The target is a DUF1508 domain-containing protein from Flavobacteriaceae.

Target sequence: MTLIKLYKDKFEKYSFFVKVNHQIIFFSRPYASKYKCIEKINFYRAHCRLDKNYKRLKADCGSYYFVYCNHLNGEEIGMSESYLDANTMEHSITQMRMIKINMDTQVYAI

Starting binder sequence: MMSKAEIIKALMRMVEELMKIAYENEESEAGQDAYHNLSKILITLQDWLEEEEEREEEEEEEEEQ

Every structure and binding outcome described here came from computer prediction, and none was measured experimentally.

## Mutant 1

The binder received alanine in place of Glu17, aspartate in place of both Tyr23 and Gln46, and glycine in place of Glu62. It was predicted to bind far more weakly than the starting design, with no reliable placement on the target. Tyr23 had rested against the target's Phe11, and Gln46 against its Ile110, while neither glutamate had a steady contact. Small, charged aspartates may have suited those nonpolar partners poorly.

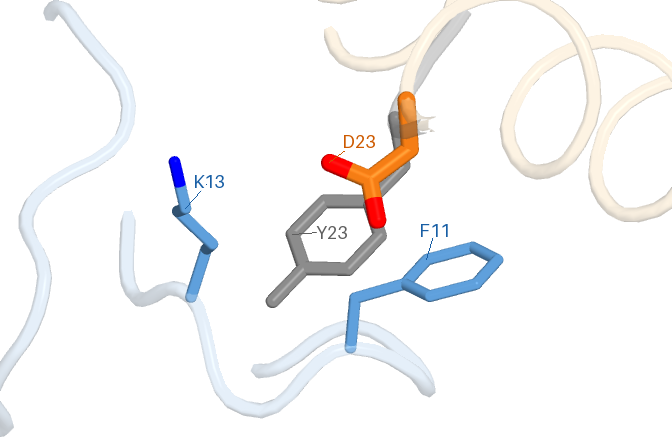
Aspartate (new side chain, orange) in place of Tyr23 (old, gray), overlaid on the earlier pose near target Phe11 and Lys13 (blue). In every panel, a dashed line is a polar contact in that particular model; only those that persist from model to model count as bonds in the text.

## Mutant 2

Tyrosine in place of Glu16, glutamate in place of Lys20, serine in place of His36 and phenylalanine in place of Asp47 were together predicted to be strongly deleterious. No dependable complex emerged. The swaps removed the acids that had formed salt bridges with the target's Lys10 and Lys19, and altered side chains touching its Phe11 and Pro30. Any of these changes could have mattered.

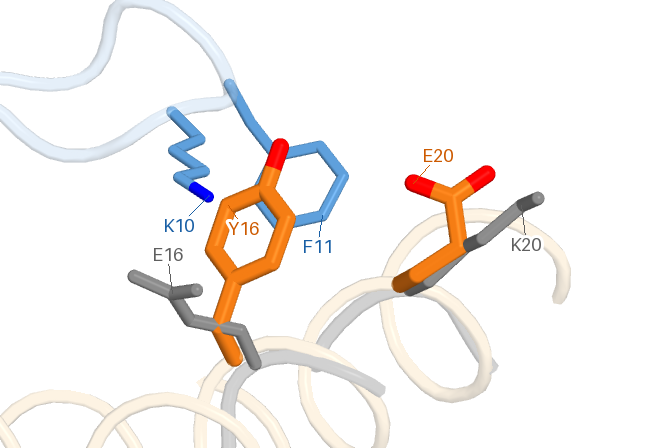
Tyrosine in place of Glu16 and glutamate in place of Lys20, superimposed on the earlier pose beside target Lys10 and Phe11.

## Mutant 3

With leucine in place of Lys20 and isoleucine in place of Tyr23, predicted binding was much weaker, and the binder's position became uncertain. Both original residues, on the first helix, had lain against the target's Phe11. The replacements were hydrophobic but branched, so side-chain shape may have counted for more than greasiness.

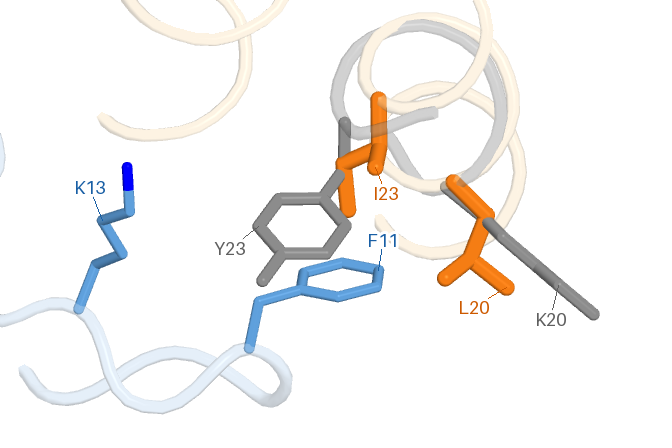
Leucine in place of Lys20 and isoleucine in place of Tyr23, overlaid on the earlier pose near target Phe11 and Lys13.

## Mutant 4

A single swap, glutamate in place of Asp33, was predicted to be strongly deleterious. Asp33, on the second helix, had no steady contact with the target, and the swap kept its charge while adding one methylene group. The contacts did not explain why the modelled complex became unreliable.

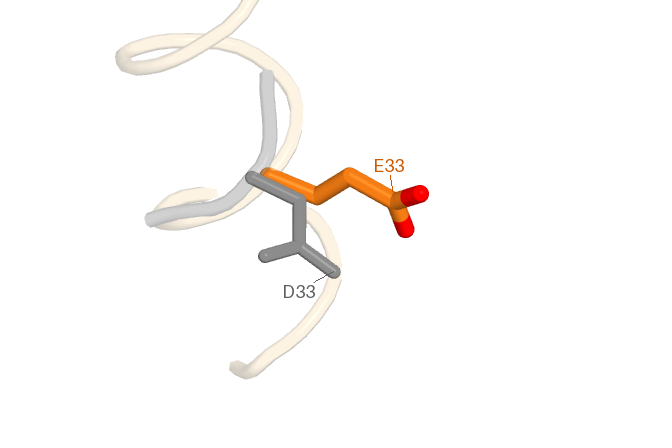
Glutamate in place of Asp33, overlaid on the earlier pose, with no target residue near enough to draw.

## Mutant 5

This mutant carried lysine in place of both Glu26 and Ser39 and was predicted to bind far more weakly, without a trustworthy pose. Glu26, in the loop between the helices, had paired with the target's Lys13, so reversing its charge may have caused repulsion. Ser39 had only grazed the target's Ser15, and a long lysine may have lacked room there.

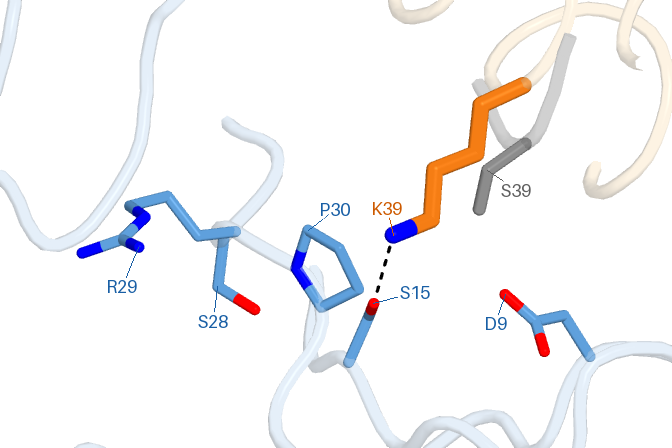
Lysine in place of Ser39, with target Asp9, Ser15, Ser28, Arg29 and Pro30.

## Mutant 6

Asparagine in place of Asp47 and isoleucine in place of Glu56 were jointly predicted to be beneficial, giving a new best design so far. Asn47 exchanged a salt bridge with the target's Lys19 for a hydrogen bond and stayed against its Lys19 and Ile24. Position 56 had no steady contact before or after.

Elsewhere, the binder's His36 gained contact with the target's Arg29 and Met79, while binder Glu50 left target Tyr108. A neutral amide may have been easier than an acid to bury beside Ile24, although neither swap was tested alone.

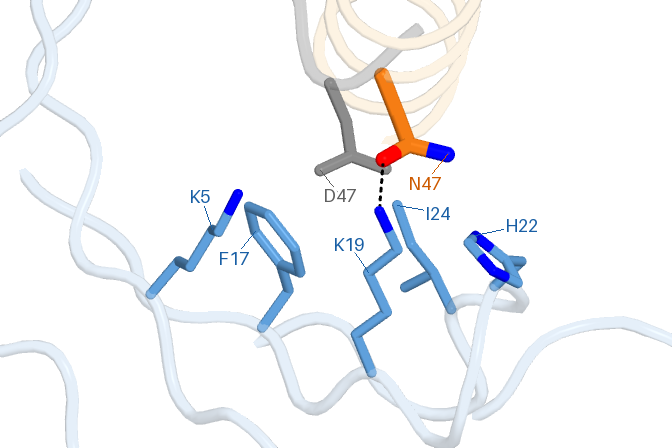
Asparagine in place of Asp47, with target Phe17, Lys19, His22 and Ile24.

## Mutant 7

Much weaker binding was predicted for glutamate in place of Lys20 together with lysine in place of Asn47. No convincing complex was found. Lys47 would have brought a positive charge toward the target's Lys19, where asparagine had formed a hydrogen bond. Glu20 also meant a shorter, acidic side chain beside the target's Phe11.

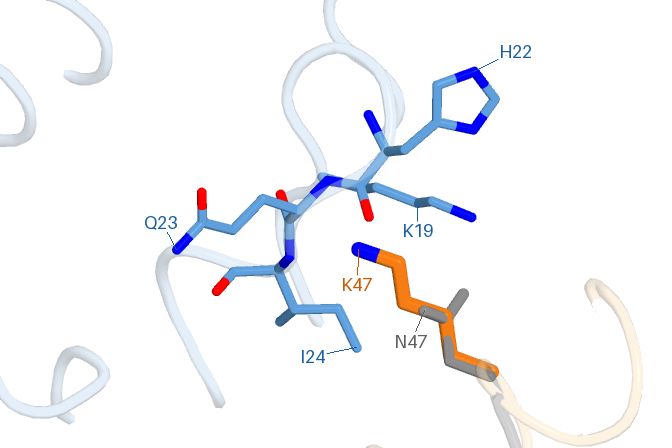
Lysine in place of Asn47, superimposed on the earlier pose near target Lys19, His22 and Ile24.

## Mutant 8

Isoleucine in place of Glu26, combined with arginine in place of Lys40, was predicted to be strongly deleterious and left the binding mode unresolved. Isoleucine could not reproduce the salt bridge to the target's Lys13. Arginine was the more conservative swap, keeping a long, positive side chain where lysine had touched the target's Phe27 and Met79.

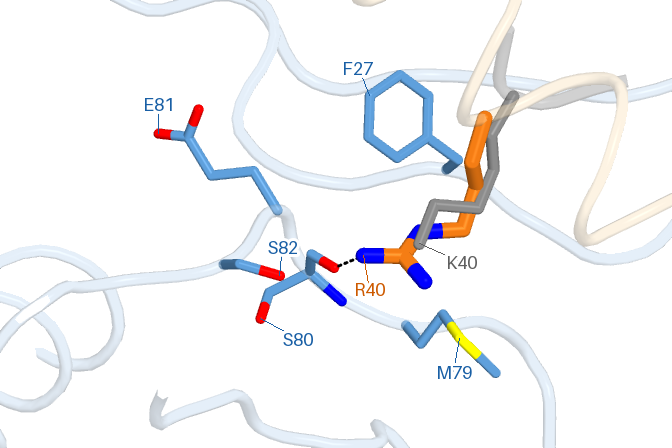
Arginine in place of Lys40, with target Phe27, Met79 and Glu81.

## Mutant 9

The binder with glutamine in place of Glu50 and aspartate in place of Glu51 was predicted to bind more weakly. In the best design so far, Glu50 made a salt bridge with the target's Lys5 and a hydrogen bond with its Tyr7; Gln50 merely brushed Lys5. Asp51 kept the salt bridge to the target's Lys19 and formed a hydrogen bond with its His22. The losses at position 50 were therefore the likelier cause.

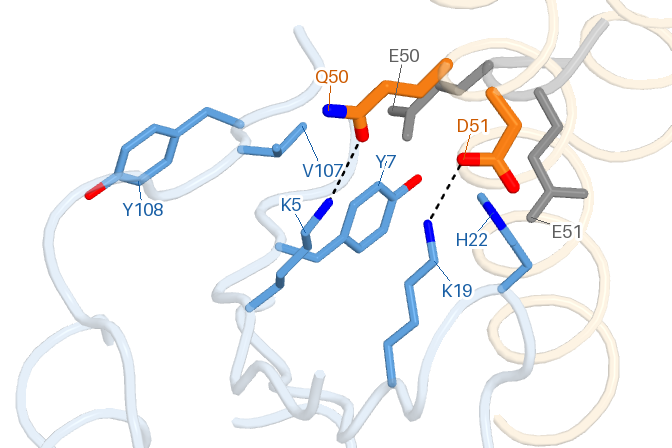
Glutamine in place of Glu50 and aspartate in place of Glu51, near target Lys5, Tyr7, Lys19 and His22.

## Mutant 10

Phenylalanine in place of His36 was predicted to be beneficial, and this mutant became the best design so far. Histidine had formed a hydrogen bond with the backbone of the target's Ser28 and touched its Arg29, Pro30 and Met79. Phenylalanine gave up that bond but lay against all four residues. Since this was the only swap, the gain suggested that a nonpolar ring suited the proline and methionine surface better than a polar one.

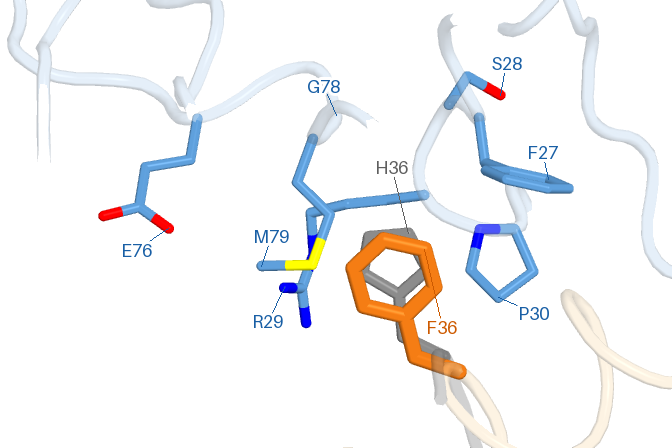
Phenylalanine in place of His36, with target Ser28, Arg29, Pro30 and Met79.

## Mutant 11

On its own, arginine in place of Lys40 was predicted to be neutral and was not kept. Arginine touched the target's Phe27 and Met79 just as lysine had. This pointed toward the swap at Glu26 as the problem in mutant 8, though the binder had since acquired Phe36.

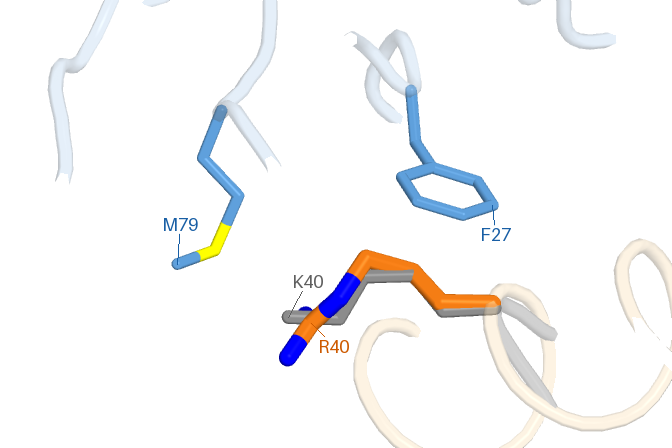
Arginine in place of Lys40, beside target Phe27 and Met79.

## Mutant 12

Valine in place of Lys20, glutamine in place of Glu26, methionine in place of Phe36 and serine in place of Asn47 gave a mutant predicted to bind more weakly. Val20 still met the target's Phe11, but Gln26 made only glancing contact with its Lys13. Met36 touched the target's Phe27 and Arg29, abandoning Ser28, Pro30 and Met79. Ser47 kept the hydrogen bond to target Lys19 but lost Ile24.

Binder Glu16 also lost its salt bridge to target Lys10, and binder Tyr23 its contact with target Lys13. With losses so widespread, no single swap could be blamed.

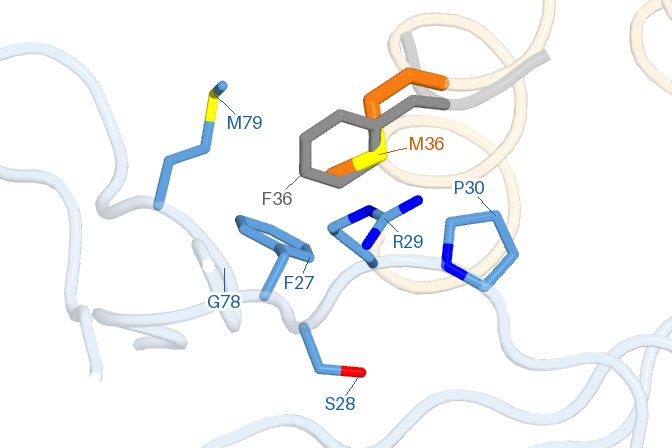
Methionine in place of Phe36, with target Phe27, Ser28, Arg29, Pro30 and Met79.

## Mutant 13

Leucine in place of Glu16, alanine in place of Lys20, aspartate in place of Glu26 and arginine in place of Glu51 were predicted to be strongly deleterious. The binder could not be placed with confidence. The three glutamates had paired with the target's Lys10, Lys13 and Lys19, respectively, and the swaps removed, shortened or reversed those charged groups. Alanine also offered less surface to the target's Phe11. The combined disruption may have been too much.

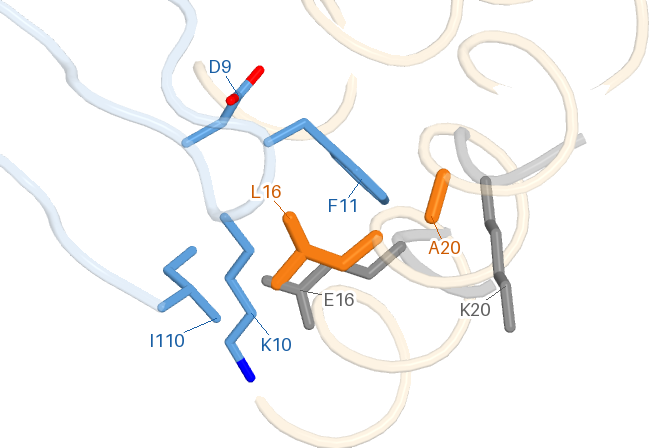
Leucine in place of Glu16 and alanine in place of Lys20, overlaid on the earlier pose near target Asp9, Lys10 and Phe11.

## Mutant 14

Predicted binding was essentially unchanged by alanine in place of Glu29, so the swap was dropped. Neither side chain held a steady contact with the target. The binder's Phe36 additionally touched the target's Gly78, without evident benefit.

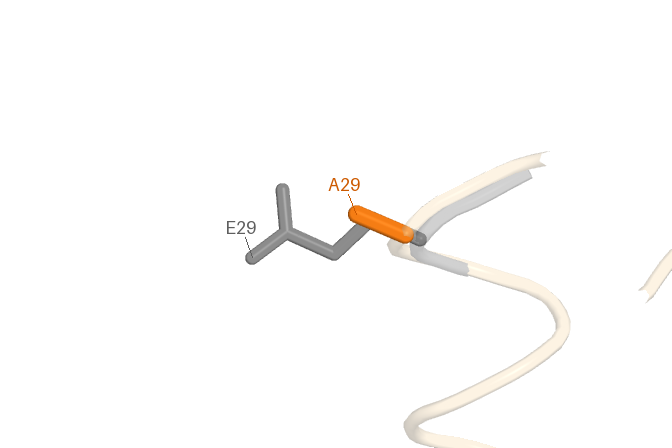
Alanine in place of Glu29, with no target residue within drawing range.

## Mutant 15

Lysine in place of Tyr23 was predicted to be neutral and was not carried forward. Tyrosine had lain against the target's Phe11 and Lys13. Lysine kept the Phe11 contact, presumably through its hydrocarbon stem, despite bringing a like charge near Lys13. An aromatic ring thus appeared dispensable here, and its loss alone need not have explained mutants 1 and 3.

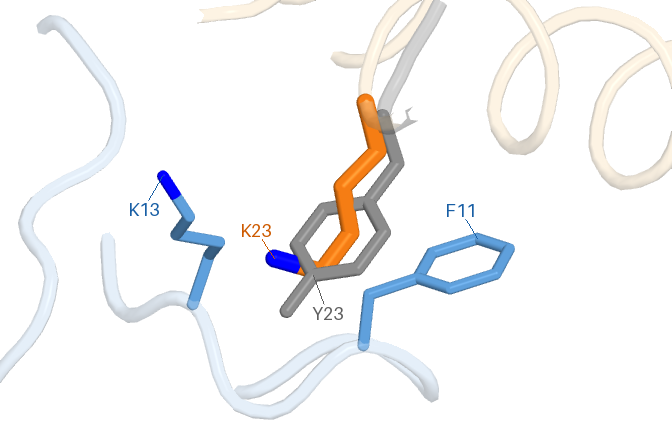
Lysine in place of Tyr23, beside target Phe11 and Lys13.

## Mutant 16

Glutamate in place of Asp33, arginine in place of Lys40, phenylalanine in place of Leu42 and leucine in place of Glu51 produced a binder predicted to bind more tightly. All four entered the best design so far.

Glu33 formed a new salt bridge with the target's Arg29. Leu51 rested against the target's His22, giving up a hydrogen bond to it and a salt bridge to Lys19, while binder Asn47 gained a hydrogen bond to the His22 backbone. Other contacts thinned: Arg40 kept target Phe27 but lost Met79, Phe42 only skimmed target Tyr7, and binder Glu16 stopped packing against target Lys10, though their salt bridge remained.

The new contacts may have outweighed the losses, but no swap could be credited individually. Glu33 had been predicted to be strongly deleterious in mutant 4, so its effect apparently depended on the surrounding sequence.

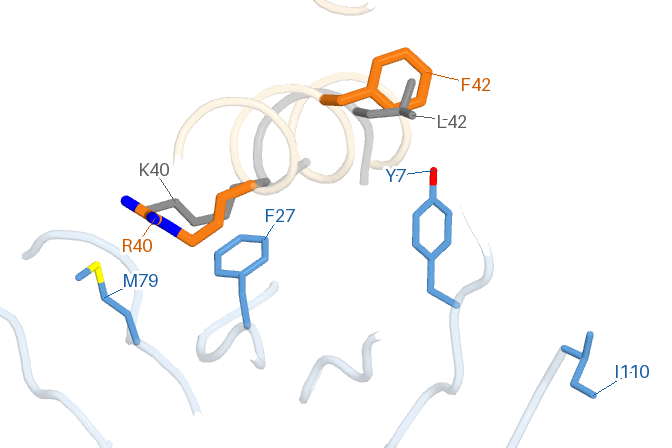
Arginine in place of Lys40 and phenylalanine in place of Leu42, near target Tyr7, Phe27, Met79 and Ile110.

## Mutant 17

Asparagine in place of Glu64 left predicted binding about the same and was not retained. This position, near the binder's C-terminus, had no steady target contact with either side chain.

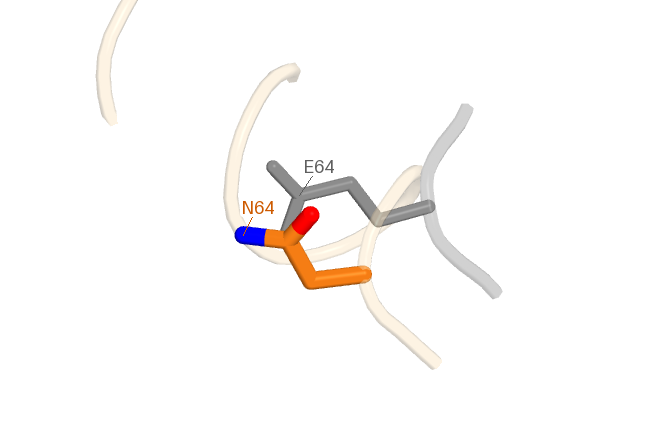
Asparagine in place of Glu64, with no target residue close enough to show.

## Mutant 18

Tryptophan in place of Phe36, lysine in place of Arg40, alanine in place of Phe42 and serine in place of Asn47 were together predicted to be deleterious. Trp36 kept the ring's contacts and added a hydrogen bond to the backbone of target Ser28. Lys40 regained target Met79, Ala42 only grazed target Tyr7, and binder Glu50 formed a salt bridge with target Lys5.

Ser47, however, held only the bond to target Lys19, losing Ile24 and the His22 backbone, and binder Glu33 lost its salt bridge with target Arg29. These losses may have dominated. Serine had also lost Ile24 in mutant 12, suggesting it was too short.

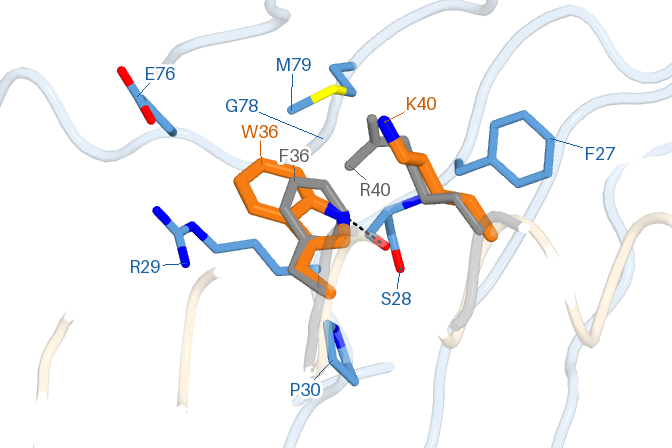
Tryptophan in place of Phe36 and lysine in place of Arg40, near target Phe27, Ser28, Arg29, Pro30 and Met79.

## Mutant 19

Glycine in place of Glu61 was predicted to be neutral and was set aside. Glycine tends to loosen helices, but neither residue had a steady target contact, so any fraying here probably mattered little.

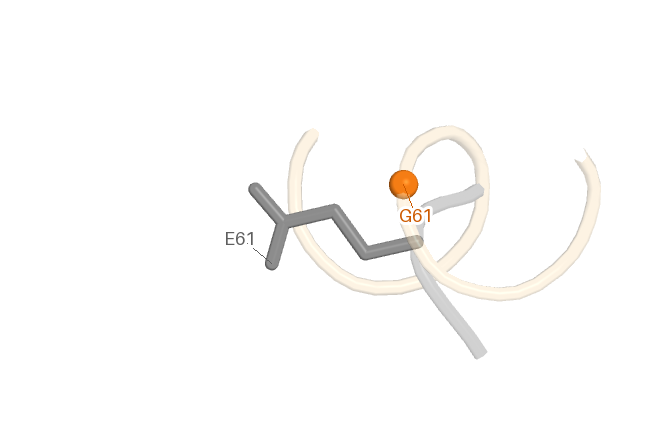
Glycine in place of Glu61, with the earlier binder overlaid on the new pose and no target residue near enough to draw.

## What the predictions favored

Mutant 16 was the best design overall, with a confidently modelled interface and far tighter predicted binding than the start. It carried Asn47 and Ile56 from mutant 6, Phe36 from mutant 10, and its own Glu33, Arg40, Phe42 and Leu51.

Final binder sequence: MMSKAEIIKALMRMVEELMKIAYENEESEAGQEAYFNLSRIFITLQNWLELEEERIEEEEEEEEQ

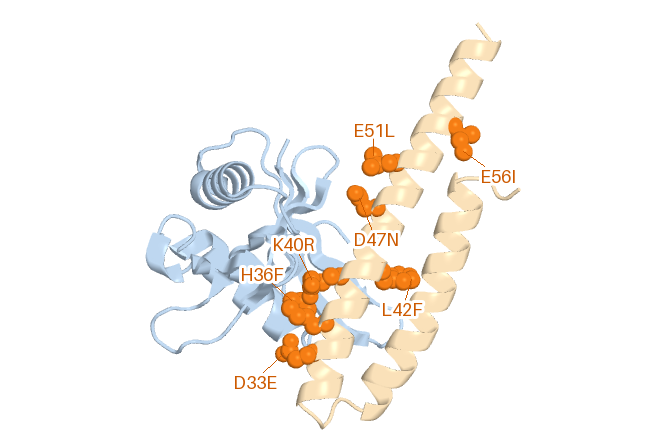
The final complex, with the target pale blue, the binder pale orange and side chains that differ from the start as orange spheres.

The predictions favored a nonpolar ring at binder position 36, against the target's Ser28 to Pro30, Gly78 and Met79. This was the only gain traced to a single swap. Nearby, lysine or arginine at binder position 40 covered target Phe27. Two binder residues were never varied but sat centrally: Ile43 against target Tyr7, Phe17 and Phe27, and Tyr35, which formed a hydrogen bond with target Asp9 and touched Phe11, Lys13 and Pro30.

The target's Phe11 was further covered by binder Met19, Lys20 and Tyr23, with lysine tolerated at 23. The favored design paired binder glutamates at 16, 26 and 33 with target Lys10, Lys13 and Arg29. It also had asparagine at 47, reaching target Lys19, His22 and Ile24, and leucine at 51 against target His22.

The predictions argued against replacing binder Glu26 or Glu50, shortening position 47 to serine, and facing the target's Lys19 with a positive charge, although all these warnings came from combined swaps. Single swaps at the noncontacting binder positions 29, 61 and 64 offered no predicted gain.